Substitutions in a minibinder against a Dehalococcoidia diphosphokinase

A phenylalanine on a short helical stretch, beside the edge of a beta strand, marks this site on 2-amino-4-hydroxy-6-hydroxymethyldihydropteridine diphosphokinase from a Dehalococcoidia bacterium. The binder is an 87-residue miniprotein. All structures and binding effects here are computed, and only experiments could confirm them.

Target sequence: MQSEVYLGLGSNLGDKRGNIQWAVERLREISTALTVSSMYETAPVGVTLQPAFVNAVCGMWTKLSVFELLSELRDIQREAGVRGPVLNGPRMLDIDILLYGSLVVDVPHLTVPHPRMAEREFVLRPLAEIAPGVVHPVMKKTAAELLADLDRNSQSTPPCPTGYRPSPV

Starting binder sequence: MSREDYRRHRREIERFIREVGETREEIVELGREFVAEHFPEGGSIRFADDDVELPITHDMEDEELLLFMYLAHKHMPGLIERFRRRR

This is the structural model for those sequences.
């Protein structure tokens, strides 16, 4: 018996695409089946001065509990930091748990579904690419529906000065 | 209420206890240890497919722990066996 999991992957330092590809290879070791979206380049959000991110979403089946998965993801992120060019710098790789089956978990060190996934085009677009029909267990909407809602809301907002939108790279 | 949720799942919980091959008391003890490890400051977990939300506290009743362990086993398979091995 296995759990269907969706993970958000992001990198904004070093070889961003390579970091994500490396992460996918590590995730394959803890899954029985794995799908990865295209990679998307996004502008920094808000007032941050950080470099642009490359983002992807990974869907996988795993025998790990959500707690074991969190531990493995922390190890993978730590290992990516050791391999990065900057000692003690910003992380080369971020992996977020977006969905773990239909579980809803709320503790200080773990919130599932990810609390901001429905507000993030760089999550919803790659998620809808690979799993348009996956249902958010709290919002009771599919990834495709959530993305459509987000796109509709952004059409009513004044254009961003940059005009940037995530696109496959 | 957790008590009503326990009653609604009582037959499944009893089947789960038989299938695991432990006593009720052993599963409750495993549940207390599991909660101490993964919920040291408390929290909550909701099993949306079962319409059960469990606030996790340090003083959960035995029935709440049994319900939790049953649902955790159902939705995170292998969890109990792997946790026992670490003890």
């Amino acid at each position: 018996m296995q759990s269907e999991v969706y993970l958000g992957l992001g990198s904004n330092l070093g070889d961003k695409r390579g970091n994500i590809q490396w992460a996918v290879e590590r995730l394959r070791e803890i899954s029985t089946a794995l799908t990865v979206s295209s990679m998307y380049e996004t502008a920094p959000v808000g007032v941050t001065l950080q470099p642009a991110f490359v983002n992807a979403v990974c869907g996988m089946w795993t025998k790990l509990s959500v707690f074991e998965l969190l531990s493995e993801l922390r190890d993978i992120q730590r290992e990516a930091g050791v391999r990065g060019p900057v000692l003690n710098g910003p992380r080369m790789l971020d992996i977020d748990i977006l969905l773990y089956g239909s579980l809803v978990v709320d503790v200080p060190h773990l919130t599932v579904p990810h609390p901001r996934m429905a507000e993030r085009e760089f999550v919803l677009r790659p998620l809808a690419e690979i799993a348009p029909g996956v249902v958010h267990p709290v919002m009771k909407k599919t990834a495709a529906e959530l993305l459509a809602d987000l796109d509709r809301n952004s059409q009513s907002t004044p254009p961003c000065p940059t005009g940037y939108r995530p696109s496959p790279v | 209420m957790s008590r009503e949720d326990y009653r609604r799942h009582r037959r499944e919980i009893e089947r789960f206890i038989r299938e695991v091959g432990e006593t009720r008391e052993e599963i409750v003890e495993l549940g207390r240890e599991f909660v101490a490890e993964h919920f040291p400051e408390g929290g909550s977990i909701r099993f949306a497919d079962d319409d059960v939300e469990l606030p996790i506290t340090h003083d959960m009743e035995d029935e709440e722990l049994l319900l939790f362990m049953y649902l955790a086993h159902k939705h995170m398979p292998g969890l109990i066996e792997r946790f026992r091995r670490r003890r």

The phenylalanine is target F67, and binder residues F34, H38, F39 and M76 gather around it. The binder's first strand runs along the target's strand, with backbone hydrogen bonds from binder S44 to target D106 and from binder R46 to target V104. Binder R82 forms a salt bridge with target E68. Every substitution below is in the binder and is made on the running best, initially this starting design.

Judged against the running best, A48V is predicted to confer improved binding to the target. This loop position follows the binder strand and rests against target S102 as either alanine or valine. The partner is the same, so the gain may come from the larger nonpolar side chain filling the space more fully. A48V is carried forward.

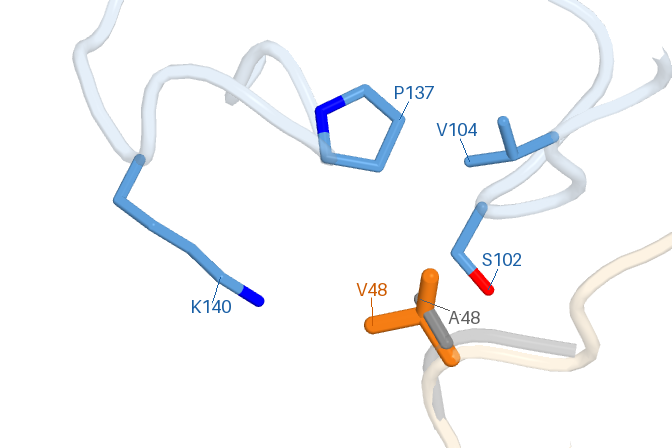
A48V near target S102, V104, P137 and K140, with the old side chain in gray, the new one in orange and target residues in blue. The close-ups each come from a single predicted structure, whose polar contacts are dashed; the text goes by what most predictions agree on, which may be fewer bonds.

If R46Y is introduced, the computed verdict for binding is severe impairment. R46 pairs its backbone with target V104 and also lies against that residue, whereas the tyrosine variant cannot be placed reliably on the target. A rigid ring may fit poorly where the long, flexible arginine lies. The running best keeps R46.

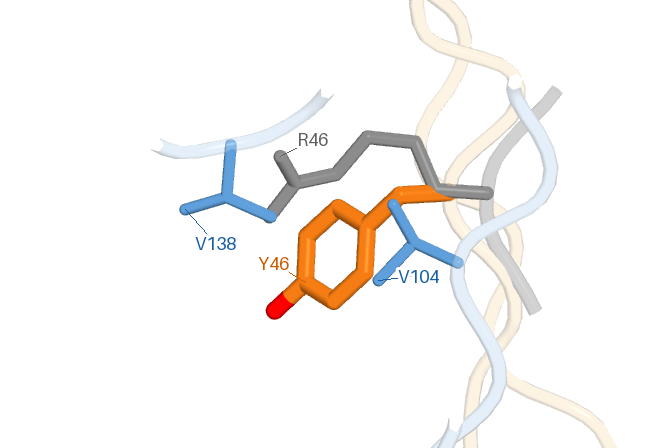
R46Y with target V104 and V138.

The next design, F39W, is probably a much worse binder. From its loop, binder F39 touches target F67 and V107, bridging the helix and the strand. With tryptophan, no dependable binding mode emerges, which suggests that the double ring is too bulky for this gap. The substitution is dropped.

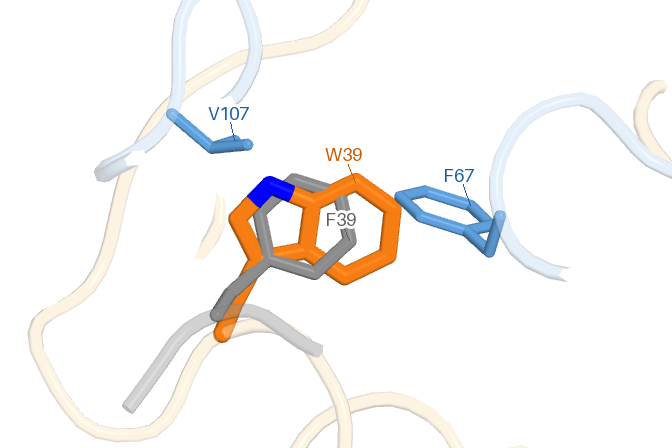
F39W with target F67 and V107.

In the F39N variant, predicted recognition of the target is poorer than in the running best. Asparagine still reaches target V107 but leaves F67. Binder M76 also loses F67, E41 loses target P108, and V48 loses target S102. New contacts, from binder I45, H75 and P77 to target F67, L103 and Q2 respectively, apparently do not compensate. A short polar amide seems a poor match for this hydrophobic gap, and F39 stays.

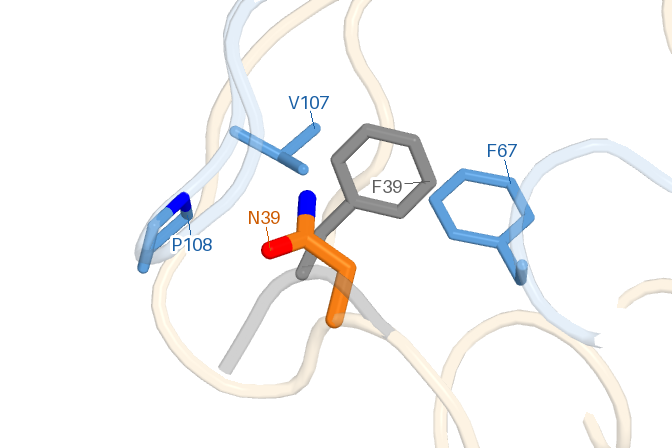
F39N with target F67, V107 and P108.

The modelled interface with the target after F39Y/H75T is plausibly far less stable. Before the change, F39 sits against target F67 and V107, and the backbone of H75, in the binder's third helix, hydrogen-bonds to target S3. Afterwards the complex has no trustworthy arrangement. The added hydroxyl at 39 or the beta-branched threonine in a helix could be responsible, and this design cannot separate them. Neither is kept.

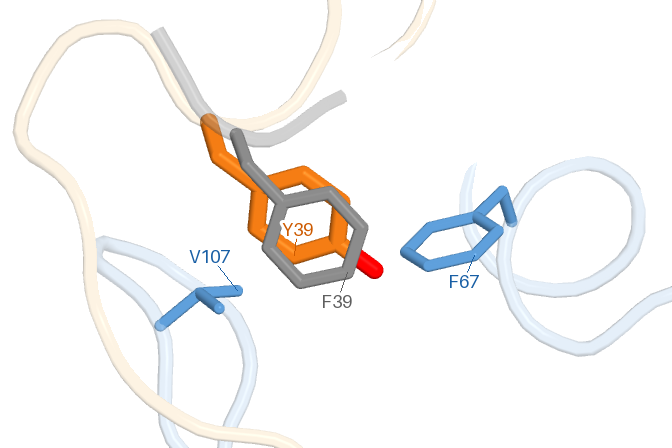
F39Y, from the F39Y/H75T design, with target F67 and V107.

Predicted binding to the target after H75V is sharply reduced. The backbone hydrogen bond to target S3 survives, while binder I45 gains target L103 and binder L79 loses target S65. These small shifts do not explain so large a drop. Valine, like threonine, is beta-branched and may sit badly in this helix. H75 is retained.

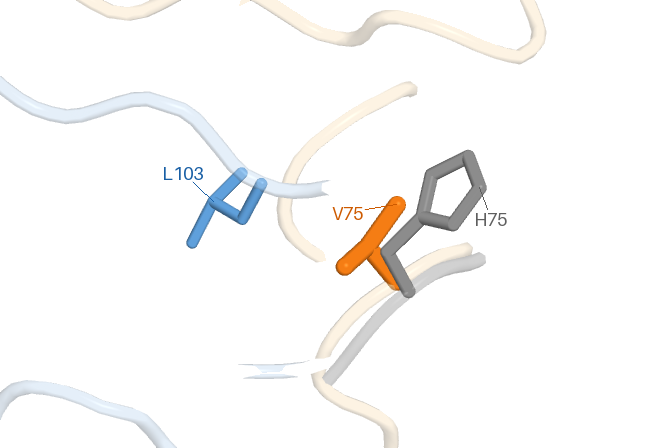
H75V with target L103.

Judged against the running best, S44T confers essentially no change in predicted binding. Either residue bonds to target D106 through the backbone, so an added methyl group plausibly matters little, although binder V48 slips off target S102. The running best keeps serine.

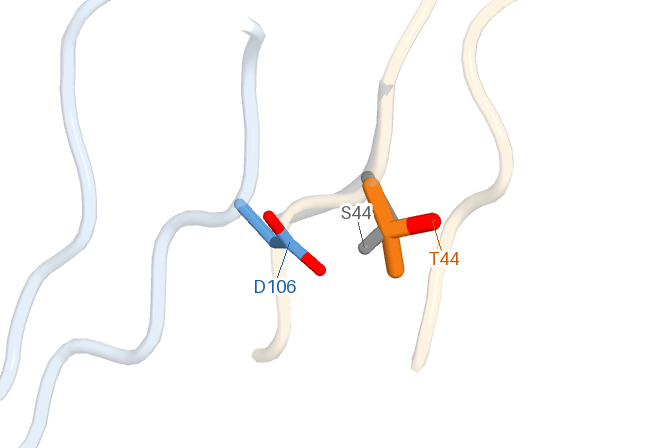
S44T with target D106.

If F39M is introduced, the expected verdict for binding is improvement. Methionine touches target F67 and V107 just as phenylalanine does. Binder P77 gains target Q2, while binder I45, V48 and L79 lose target V105, S102 and S65 respectively. The contacts alone do not account for the gain, but a flexible hydrophobic chain may settle into the gap more easily than a ring. F39M joins A48V in the running best.

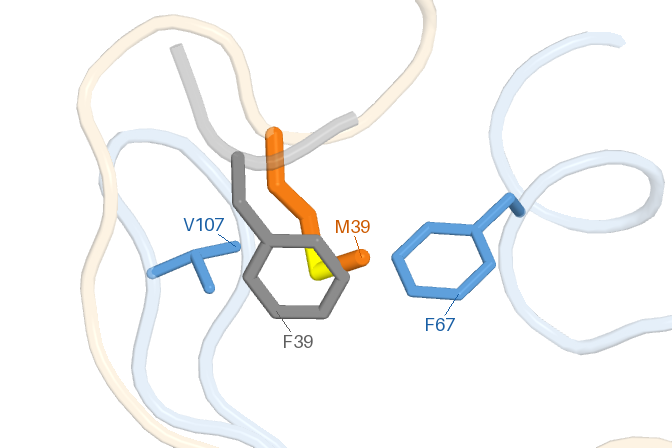
F39M with target F67 and V107.

The design M39F/M76F is probably a much worse binder. It restores the ring at 39 and puts another at 76, a loop position where methionine nestles among target S65, V66, F67, Y100 and L103. The variant has no well-defined position on the target. Earlier designs bind in the model with F39, so suspicion falls on F76 or on crowding between the rings around target F67. Both methionines stay.

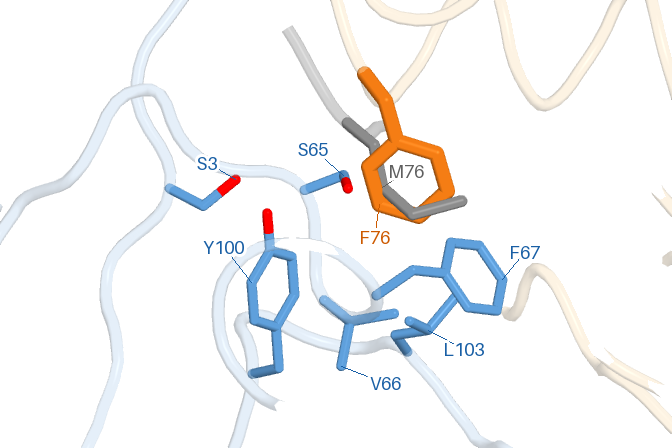
M76F, from the M39F/M76F design, with target S3, S65, V66, F67, Y100 and L103.

In the H38N variant, computed recognition of the target is about equal to that of the running best. Asparagine lies against target F67 from the binder's second helix, as histidine does, so this contact appears not to need a ring. The running best is unchanged.

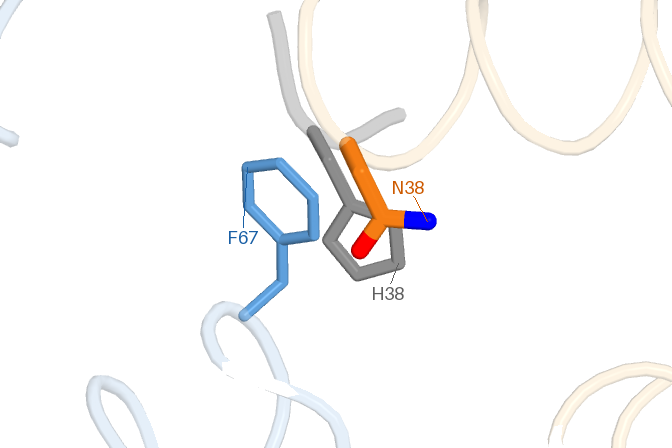
H38N with target F67.

The modelled interface with the target after E41N/M76F is plausibly much less stable. Binder N41 keeps the glutamate's contact with target P108. F76 holds target S65, Y100 and L103 but loses V66 and F67. Binder H75 and R82 give up their hydrogen bonds to target S3 and K63, and binder P77 leaves target Q2, although binder I45 and V48 gain contacts along the target strand and at S102. The losses cluster around position 76, hinting that the ring fits badly, but E41N is not tested alone. Both are dropped.

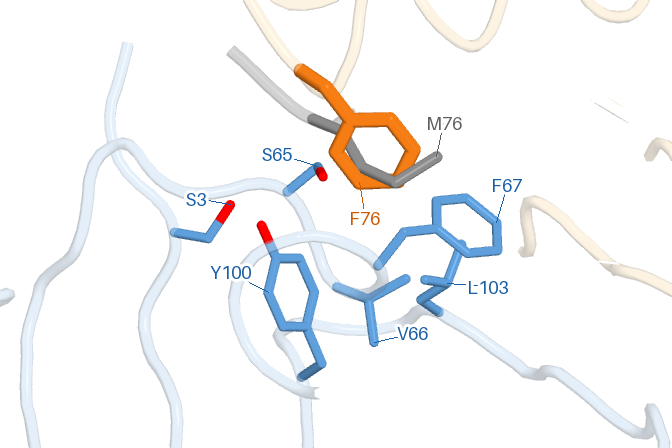
M76F, from the E41N/M76F design, with target S3, S65, V66, F67, Y100 and L103.

Predicted binding to the target after I45E/R46V is greatly reduced. In the running best, binder I45 now rests on target F67 and R46 pairs with target V104. The variant yields no credible complex. A carboxylate against a hydrophobic surface is likely to be costly, and valine shortens the side chain lying over V104, so either could contribute. Neither is carried forward.

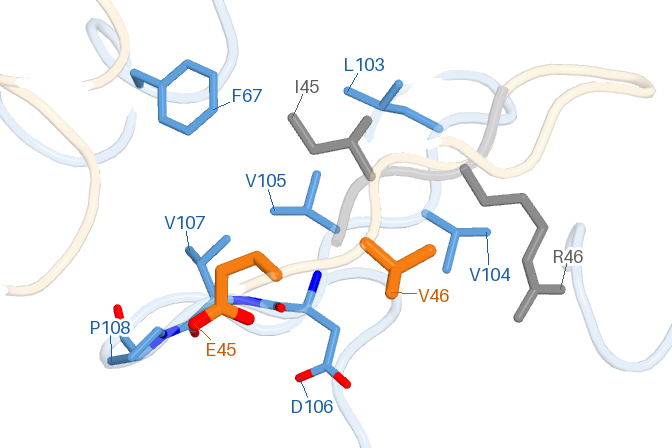
I45E/R46V laid onto the earlier design's pose, with target F67, L103, V104, V105, D106, V107 and P108.

Judged against the running best, I45L/R46Y confers strongly diminished binding in the prediction. The same strand residues, facing target F67 and V104, are replaced, and again the binder's placement is uncertain. R46Y has this effect alone in an earlier design, so little can be learned about the milder change to leucine. I45 and R46 remain.

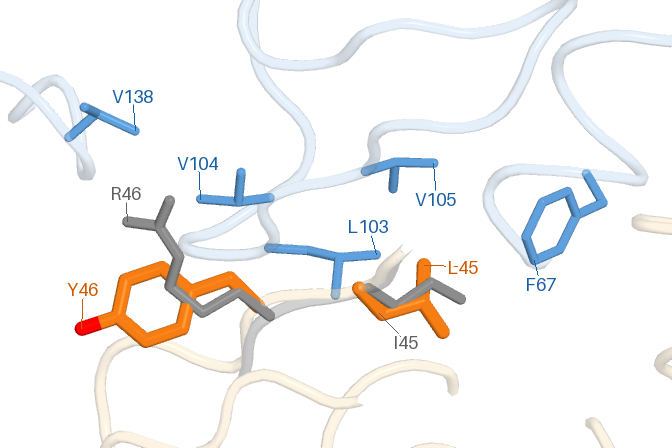
I45L/R46Y with target F67, L103, V104, V105 and V138.

If H38N/P77G is introduced, the computed verdict for binding is improvement. Binder N38 keeps the contact with target F67. Binder P77 leans on target M1 and Q2, whereas glycine only grazes M1, S3, K63 and Y100, and neighboring binder M76 loses target Y100. H38N alone is neutral on the same background, so the gain probably comes from P77G or from the pairing. Added contact does not explain it, but glycine may let the loop relax. Both substitutions enter the running best.

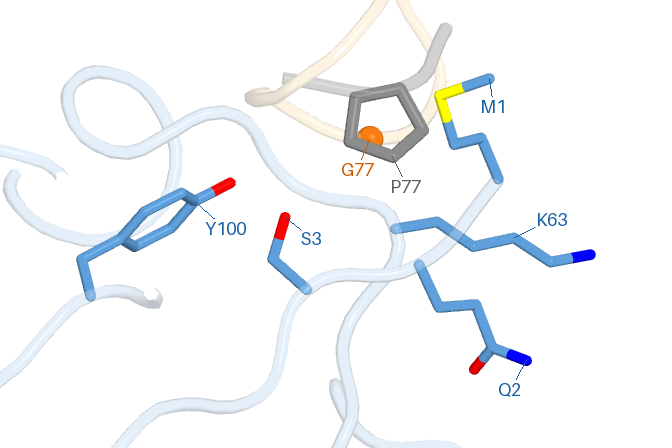
P77G, from the H38N/P77G design, with target M1, Q2, S3, K63 and Y100.

The design M39Q/G42P is probably a much worse binder. Glutamine touches target V107 and P108 but loses F67, echoing asparagine at this position. Binder G42 brushes target V107 and P108, and proline brushes only P108. Binder G78 gains a backbone hydrogen bond to target K63, while binder R82 packs less against target E68. The polar amide and a stiffened loop are both possible causes, and neither substitution is kept.

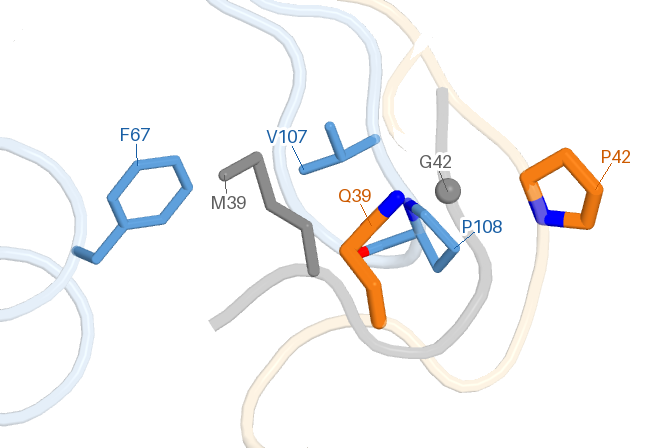
M39Q/G42P with target F67, V107 and P108.

The best design overall is H38N/F39M/A48V/P77G. It is predicted to bind far better than the start, with a confidently modelled interface in which binder V48 now rests on target P137.

Final binder sequence: MSREDYRRHRREIERFIREVGETREEIVELGREFVAENMPEGGSIRFVDDDVELPITHDMEDEELLLFMYLAHKHMGGLIERFRRRR

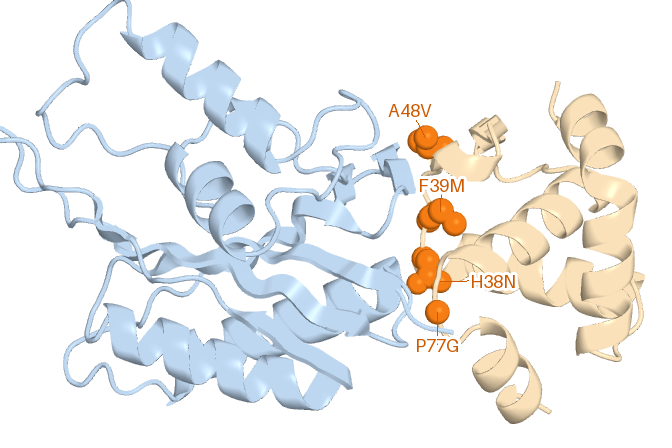
The final complex, with the target in pale blue, the binder in pale orange and the side chains that differ from the start as orange spheres.

The predictions favor a binder that surrounds target F67 with mostly hydrophobic side chains while pairing with the neighboring strand. Binder F34, N38, M39, I45 and M76 carry the F67 contact. Position 39 does best with flexible, nonpolar methionine, and 76 with its original methionine, while 38 accepts histidine or asparagine. Along the strand, 44 takes serine or threonine for its backbone bond to target D106, arginine is preferred at 46 over target V104, and valine beats alanine at 48. Histidine at 75 and glycine at 77 suit the other end of the site. The contacts from binder F47, D49 and R82 to target L103, S102 and E68 persist, though these positions are never varied.

The predictions disfavor tryptophan or asparagine at 39, tyrosine at 46 and valine at 75. Phenylalanine at 76, tyrosine or glutamine at 39, glutamate at 45, valine at 46, threonine at 75 and proline at 42 also call for caution, although they are seen only alongside another substitution.